Interviewer: The target is translation initiation factor IF-3 from Bordetella bronchiseptica: MRLIGLDGEQLGIVKIADAFRLSEQSDVDLVEIAPNADPPVCRLMDYGKFKYQEQKRQAEARSKQKVIQVKEVKFRPATDEGDYQVKLRNLRRFLEEGDKAKVTLRFRGREMAHQELGMRVLERVRDDLIELAQVEAMPKLEGRQMVMVLAPRKKAVGKPDAAG

The starting minibinder is: QSPEDIDVEAFGSPSEFYRAAARVAREARDPELRRLARLVVRAMPGELPGERVYPIRREDRRLIREFREAVRRLRQ

The predicted pose of the binder on its target:
Amino acid sequence: MRLIGLDGEQLGIVKIADAFRLSEQSDVDLVEIAPNADPPVCRLMDYGKFKYQEQKRQAEARSKQKVIQVKEVKFRPATDEGDYQVKLRNLRRFLEEGDKAKVTLRFRGREMAHQELGMRVLERVRDDLIELAQVEAMPKLEGRQMVMVLAPRKKAVGKPDAAG
Amino acid sequence: QSPEDIDVEAFGSPSEFYRAAARVAREARDPELRRLARLVVRAMPGELPGERVYPIRREDRRLIREFREAVRRLRQ
Repeated sequence: MRLIGLDGEQLGIVKIADAFRLSEQSDVDLVEIAPNADPPVCRLMDYGKFKYQEQKRQAEARSKQKVIQVKEVKFRPATDEGDYQVKLRNLRRFLEEGDKAKVTLRFRGREMAHQELGMRVLERVRDDLIELAQVEAMPKLEGRQMVMVLAPRKKAVGKPDAAG
Repeated sequence: QSPEDIDVEAFGSPSEFYRAAARVAREARDPELRRLARLVVRAMPGELPGERVYPIRREDRRLIREFREAVRRLRQ
């Protein structure tokens, strides 16, 4: 095992007999904290204190963990400014909460002849949200509707890098 | 290898130590060694939520010493 001492000093790779001796000398517990490491990592510590601190840390992590949802907001090619701002405000709220935004725009009747108007609306949404969101799926016509997906930008400091 | 021939001093971790104690508890010929091994296995505390850790607690130190001494005695 790789043994870490009571003060955090590295004691090297040891066998259990030496770990028992050191644990007895310092009157502390011997805890295998990383059983899947090679070699396993163990530490001399107060196990009761460790157990309490780990339970508290995990409870805090679970309370902060949020299920990422995809929220849909629908536009029209001829959306007026008031309705636009209401929908934009909803998009800002969803993205600030850490959710993805599916922005859809449905064409009806003669509107299909003017798809550039729908593209312009979605591009405006993208630009108005550029500080909060990145484009995960670019504006694309899917049948009679145009679809864009926005993901919230990662925080600059303390962001989890979940590659792996 | 016979359970009585296990060198409990040679294990590299608490988890290996507890697995060896569990084997001794099932398979050892010596009744006192089996009894001590069962007590060692019963002393192993539960896991922390979401993580596997294997403590050897100071309150079990006397029991673990008695078990280790019994294994050494029978290996001689």

Designer: Every structure and outcome here comes from computed predictions and their comparison, not from measurement.

Interviewer: The first change is P55V, in the binder's second strand, where proline rests against target Tyr47. Is the mutant predicted to be a stronger binder, a weaker one, or no different?

Designer: A stronger binder, by prediction, and it becomes the parent sequence. Valine keeps the contact with target Tyr47 and also reaches Val31. That added hydrophobic contact probably helps, as may a backbone better suited to a strand.

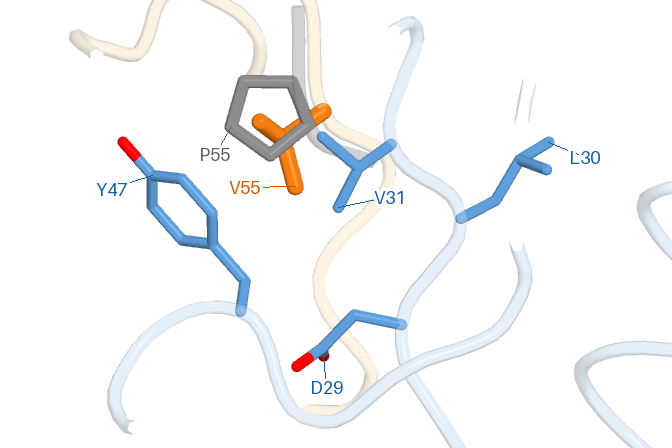
P55V is shown with the old side chain grey, the new one orange, and target Asp29, Leu30, Val31 and Tyr47 blue. The close-ups each come from a single predicted structure, whose polar contacts are dashed; the text counts only contacts that most of the models share.

Interviewer: Next come V55K, I56Y and R58Y. Binder Val55 touches target Val31 and Tyr47, and its neighbour Ile56 meets target Phe20 and Leu30. Arg58, in the binder's third helix, forms salt bridges with target Asp29 and Asp46. True or false: predicted binding weakens.

Designer: True, and by a large margin, so the parent sequence stays. The mutant cannot be placed reliably on the target. A charge on a hydrophobic patch, a bulky ring and missing salt bridges are all plausible causes, but they cannot be separated.

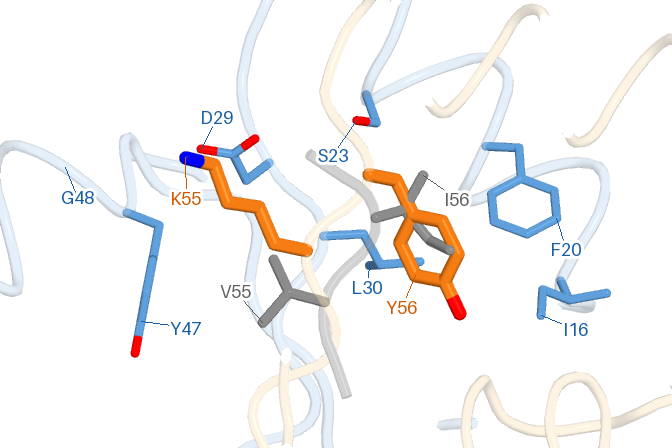
I56Y and V55K are shown with target Phe20, Leu30 and Tyr47.

Interviewer: Take P49G, V55P and I64V. The binder's loop residue Pro49 touches target Glu54, Gln55 and Gln58. Its Val55 meets target Val31 and Tyr47, and its third-helix Ile64 meets target Phe20. Does this mutant lose predicted affinity?

Designer: No, predicted affinity is about preserved, and the parent sequence stays. Glycine only grazes the target, Val64 still reaches target Phe20, and the restored proline gives up target Val31. Since P55V helped alone, the other changes may offset its reversal.

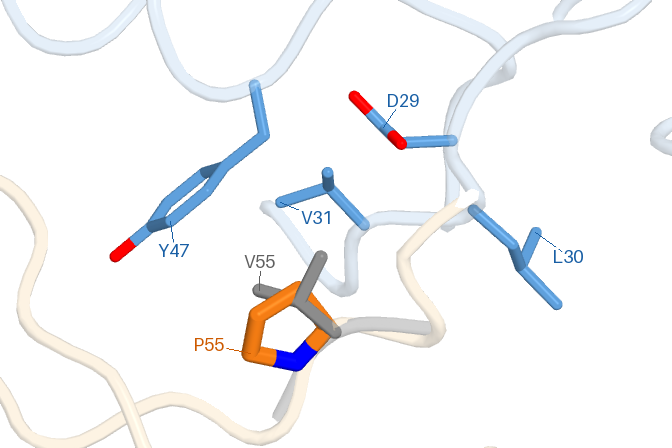
V55P is shown with target Val31 and Tyr47.

Interviewer: Consider S13W, F17T and G46I. In the binder, loop residue Ser13 touches target Pro40, first-helix Phe17 lies against target Ile16 and Phe20, and first-strand Gly46 brushes target Tyr47. Does this set favour or disfavour binding?

Designer: It strongly disfavours predicted binding and is dropped. Tryptophan spreads over target Met1, Ile16 and Pro40, and isoleucine meets target Tyr47, but threonine finds no lasting contact. The binder's loop also loses its backbone hydrogen bonds to target Met1 and Ile16. A displaced loop or the missing phenyl ring could outweigh the new contacts.

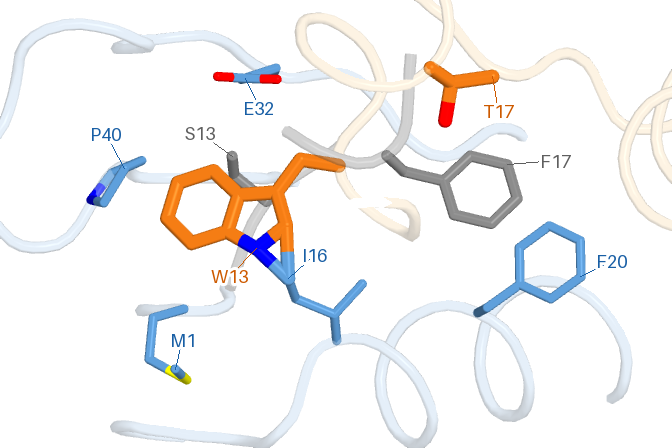
S13W and F17T are shown with target Met1, Ile16, Phe20 and Pro40.

Interviewer: R61K alters a third-helix arginine that touches target Glu24 and forms a salt bridge with Asp27. Stronger, weaker or no different?

Designer: No real difference in predicted binding, so arginine stays. Lysine lacks the salt bridge but hydrogen-bonds to the backbone of target Ser23 and Val28. Either long, positive side chain seems to suit this spot.

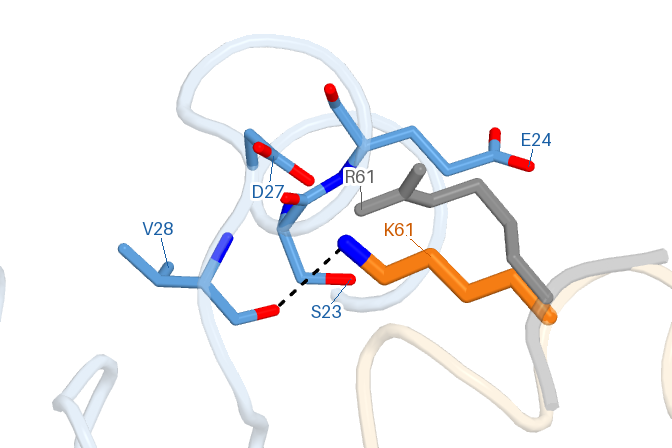
R61K is shown with target Ser23, Glu24, Asp27 and Val28.

Interviewer: V55A trims the strand valine lying against target Val31 and Tyr47. True or false: the mutant is expected to bind less tightly than the parent sequence.

Designer: False; predicted binding is roughly equal, and valine stays. Alanine reaches the same target residues, which suggests that valine's advantage over proline owes little to its branched side chain.

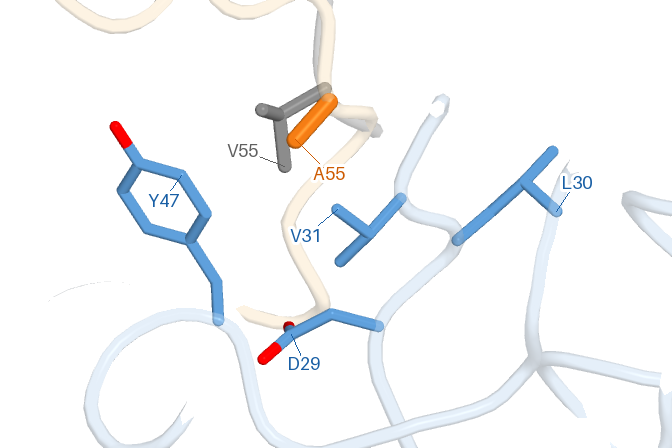
V55A is shown with target Val31 and Tyr47.

Interviewer: Now E9D joins P49G and I64V. The binder's loop residue Glu9 touches target Ala17, its Pro49 lies along target Glu54, Gln55 and Gln58, and its Ile64 meets target Phe20. Is affinity lost?

Designer: No, predicted affinity rises slightly, and this becomes the parent sequence. Aspartate and valine keep their predecessors' partners, while glycine hardly reaches the target. The contacts do not explain the gain, and no single change can take the credit.

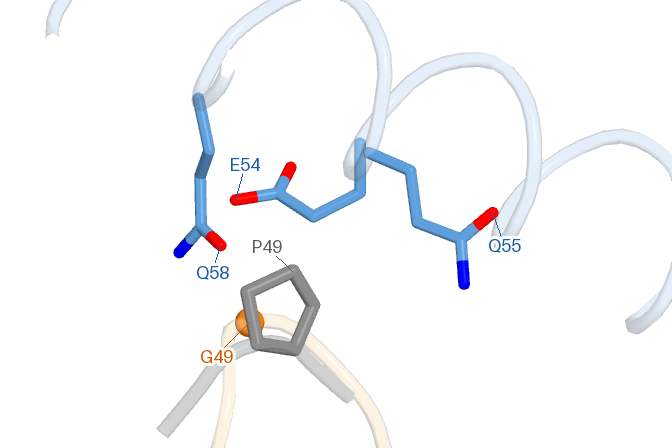
P49G is shown with target Glu54, Gln55 and Gln58.

Interviewer: What about A10Y, F17L and R65V? The binder's loop residue Ala10 skims target Lys15 and Ile16, its Phe17 touches target Ile16 and Phe20, and its third-helix Arg65 pairs with target Glu24. Do these changes favour binding or disfavour it?

Designer: They slightly disfavour it in the prediction and are not kept. None of the new residues holds a steady contact, and binder Phe11 shifts its backbone hydrogen bond from target Ile16 to Met1. The cost may lie in that shift, the lost aromatic contact or the lost salt bridge.

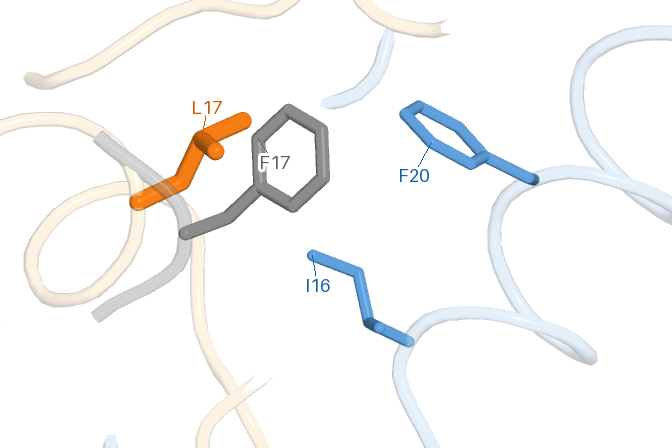
F17L is shown with target Ile16 and Phe20.

Interviewer: P14L replaces a first-helix proline nestled among target Met1, Ile16, Leu30, Glu32 and Cys42. Which bin: stronger, weaker or unchanged?

Designer: Stronger, as modelled, making this the new parent sequence. Leucine touches target Ile16, Leu30, Val31 and Glu32, and its backbone hydrogen-bonds to that glutamate. Unlike proline, it has an amide hydrogen to donate, so it probably gains a polar bond while still suiting the hydrophobic patch.

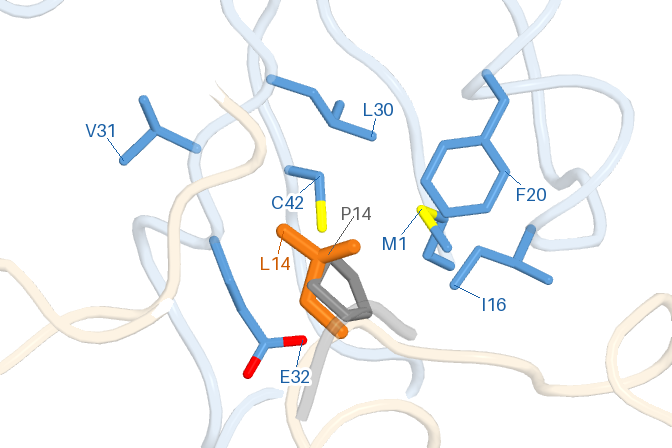
P14L is shown with target Ile16, Leu30, Val31 and Glu32.

Interviewer: Next are F11L, R42E and R52P. The binder's loop residue Phe11 leans on target Ile16 and bonds to its backbone. Binder Arg42, in the second helix, and Arg52, in the second strand, have no stable target contact. True or false: this mutant should bind less tightly.

Designer: False; it is predicted to bind slightly more tightly, and all three changes carry forward. Leucine keeps the backbone bond, while the other new residues still make no steady contact. Binder Asp9 gains a backbone bond with target Ala17, and binder Leu14 trades target Ile16 for Phe20 and Cys42. The region may settle better, though which change is responsible is unclear.

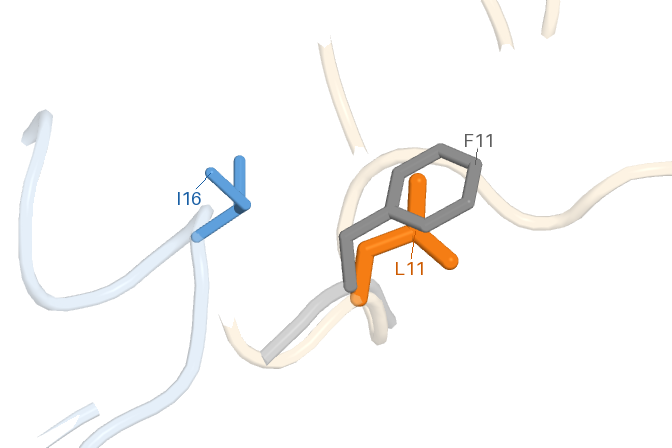
F11L is shown with target Ile16.

Interviewer: G12L adds a side chain to a loop glycine whose backbone bonds to target Met1. Does affinity fall?

Designer: No, computed affinity holds about level, and glycine stays. Leucine keeps the bond and reaches target Lys15, but binder Arg58 loses its salt bridges. The gains and losses may cancel.

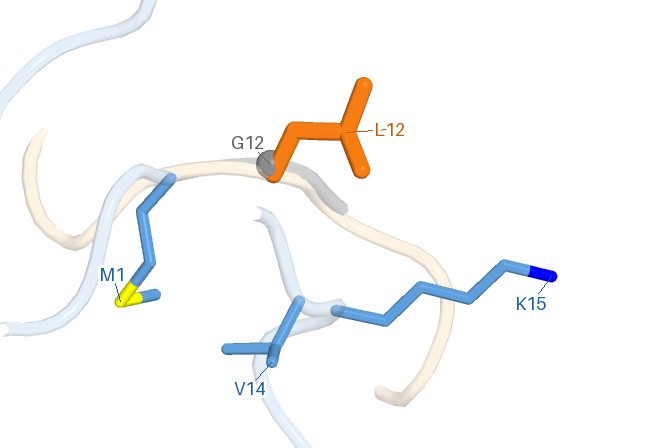
G12L is shown with target Met1, Val14 and Lys15.

Interviewer: V55A returns in the current parent sequence, where valine still touches target Val31 and Tyr47. Does it favour or disfavour binding here?

Designer: Neither, by prediction, so valine remains. Alanine again keeps those partners. Elsewhere, binder Pro45 gains contact with target Tyr47, while binder Ser15 loses its hydrogen bonding to target Glu32. A small nonpolar residue again appears sufficient.

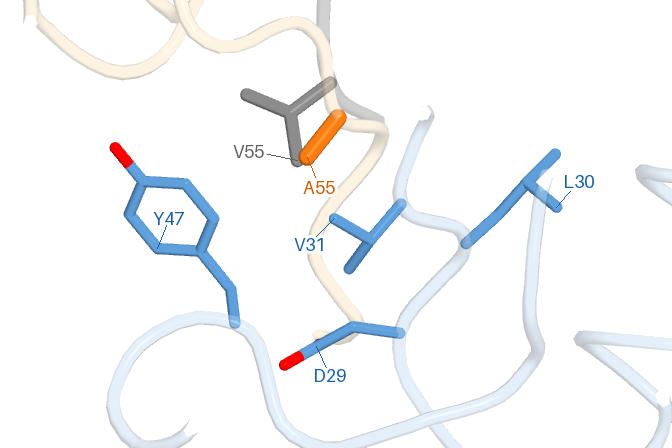
V55A is shown with target Asp29, Leu30, Val31 and Tyr47.

Interviewer: Y54P puts proline in the second strand, where tyrosine's backbone pairs with that of target Glu32. Stronger binder, weaker binder or no different?

Designer: About the same in the prediction, and tyrosine stays. Proline rests against target Glu32 and preserves the backbone bond, presumably through its carbonyl oxygen. The tyrosine ring therefore looks dispensable.

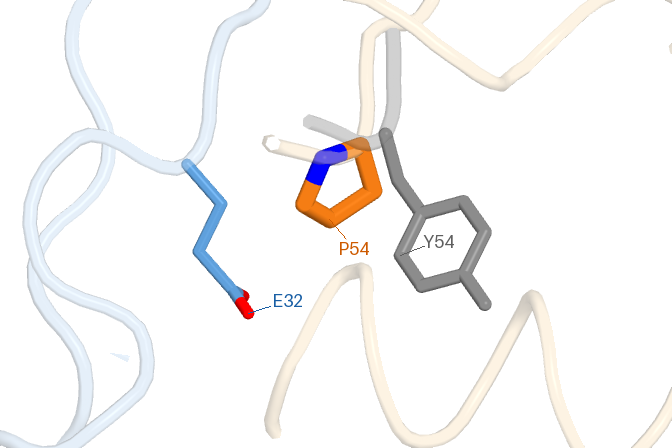
Y54P is shown with target Glu32.

Interviewer: G49Y replaces the loop glycine that grazes target Glu54 and Gln58. True or false: modelled binding weakens.

Designer: False; modelled binding is roughly equal, so the parent sequence stands. Tyrosine lies against target Glu54, while binder Leu48 exchanges target Phe50 for Met45. Added contact with this polar stretch of helix seems to bring little.

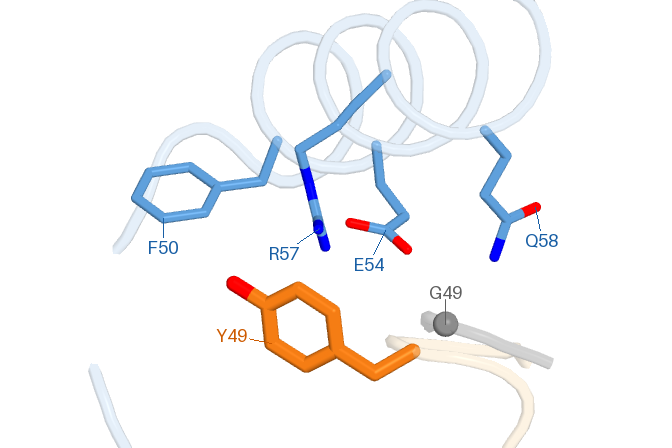
G49Y is shown with target Phe50, Glu54, Arg57 and Gln58.

Interviewer: Which design comes out best overall?

Designer: The one carrying E9D, F11L, P14L, R42E, P49G, R52P, P55V and I64V, predicted to bind far better than the start, with a confidently modelled interface: QSPEDIDVDALGSLSEFYRAAARVAREARDPELRRLARLVVEAMPGELGGEPVYVIRREDRRLVREFREAVRRLRQ

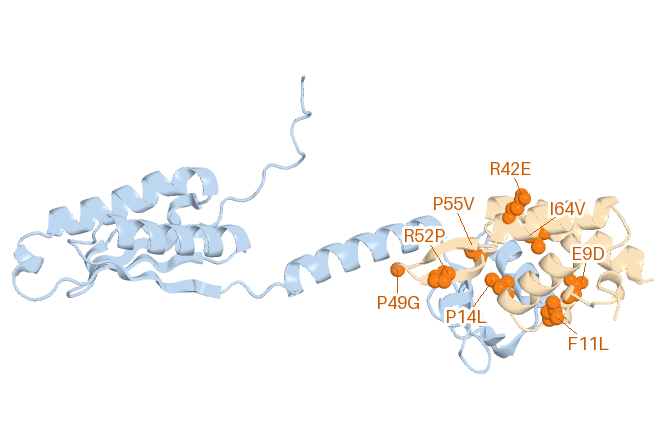
The final complex is shown with the target pale blue, the binder pale orange, and side chains that differ from the start as orange spheres.

Interviewer: What does this target want from a binder?

Designer: The predictions favour nonpolar residues in place of proline at binder positions 14 and 55: leucine at 14, bonding through its backbone to target Glu32, and valine or alanine at 55, against target Val31 and Tyr47. These have the clearest support, from single changes. Backbone hydrogen bonds also carry the interface, joining binder positions 54 and 56 to target Glu32 and Leu30, and binder positions 9, 11 and 12 to target Ala17, Ile16 and Met1.

The favoured design surrounds target Phe20 with the binder's hydrophobic Leu14, Phe17, Ile56 and Val64. It also sets positive side chains at 58, 61 and 65 against the target's acidic Glu24, Asp27, Asp29 and Asp46. Binder positions 12, 49 and 54 tolerate quite different residues.

The predictions argue against replacing binder Phe17 or the arginines at 58 and 65, putting a charge at 55, or adding large rings at 13 or 56, though each of those warnings rests on mutants with several changes at once.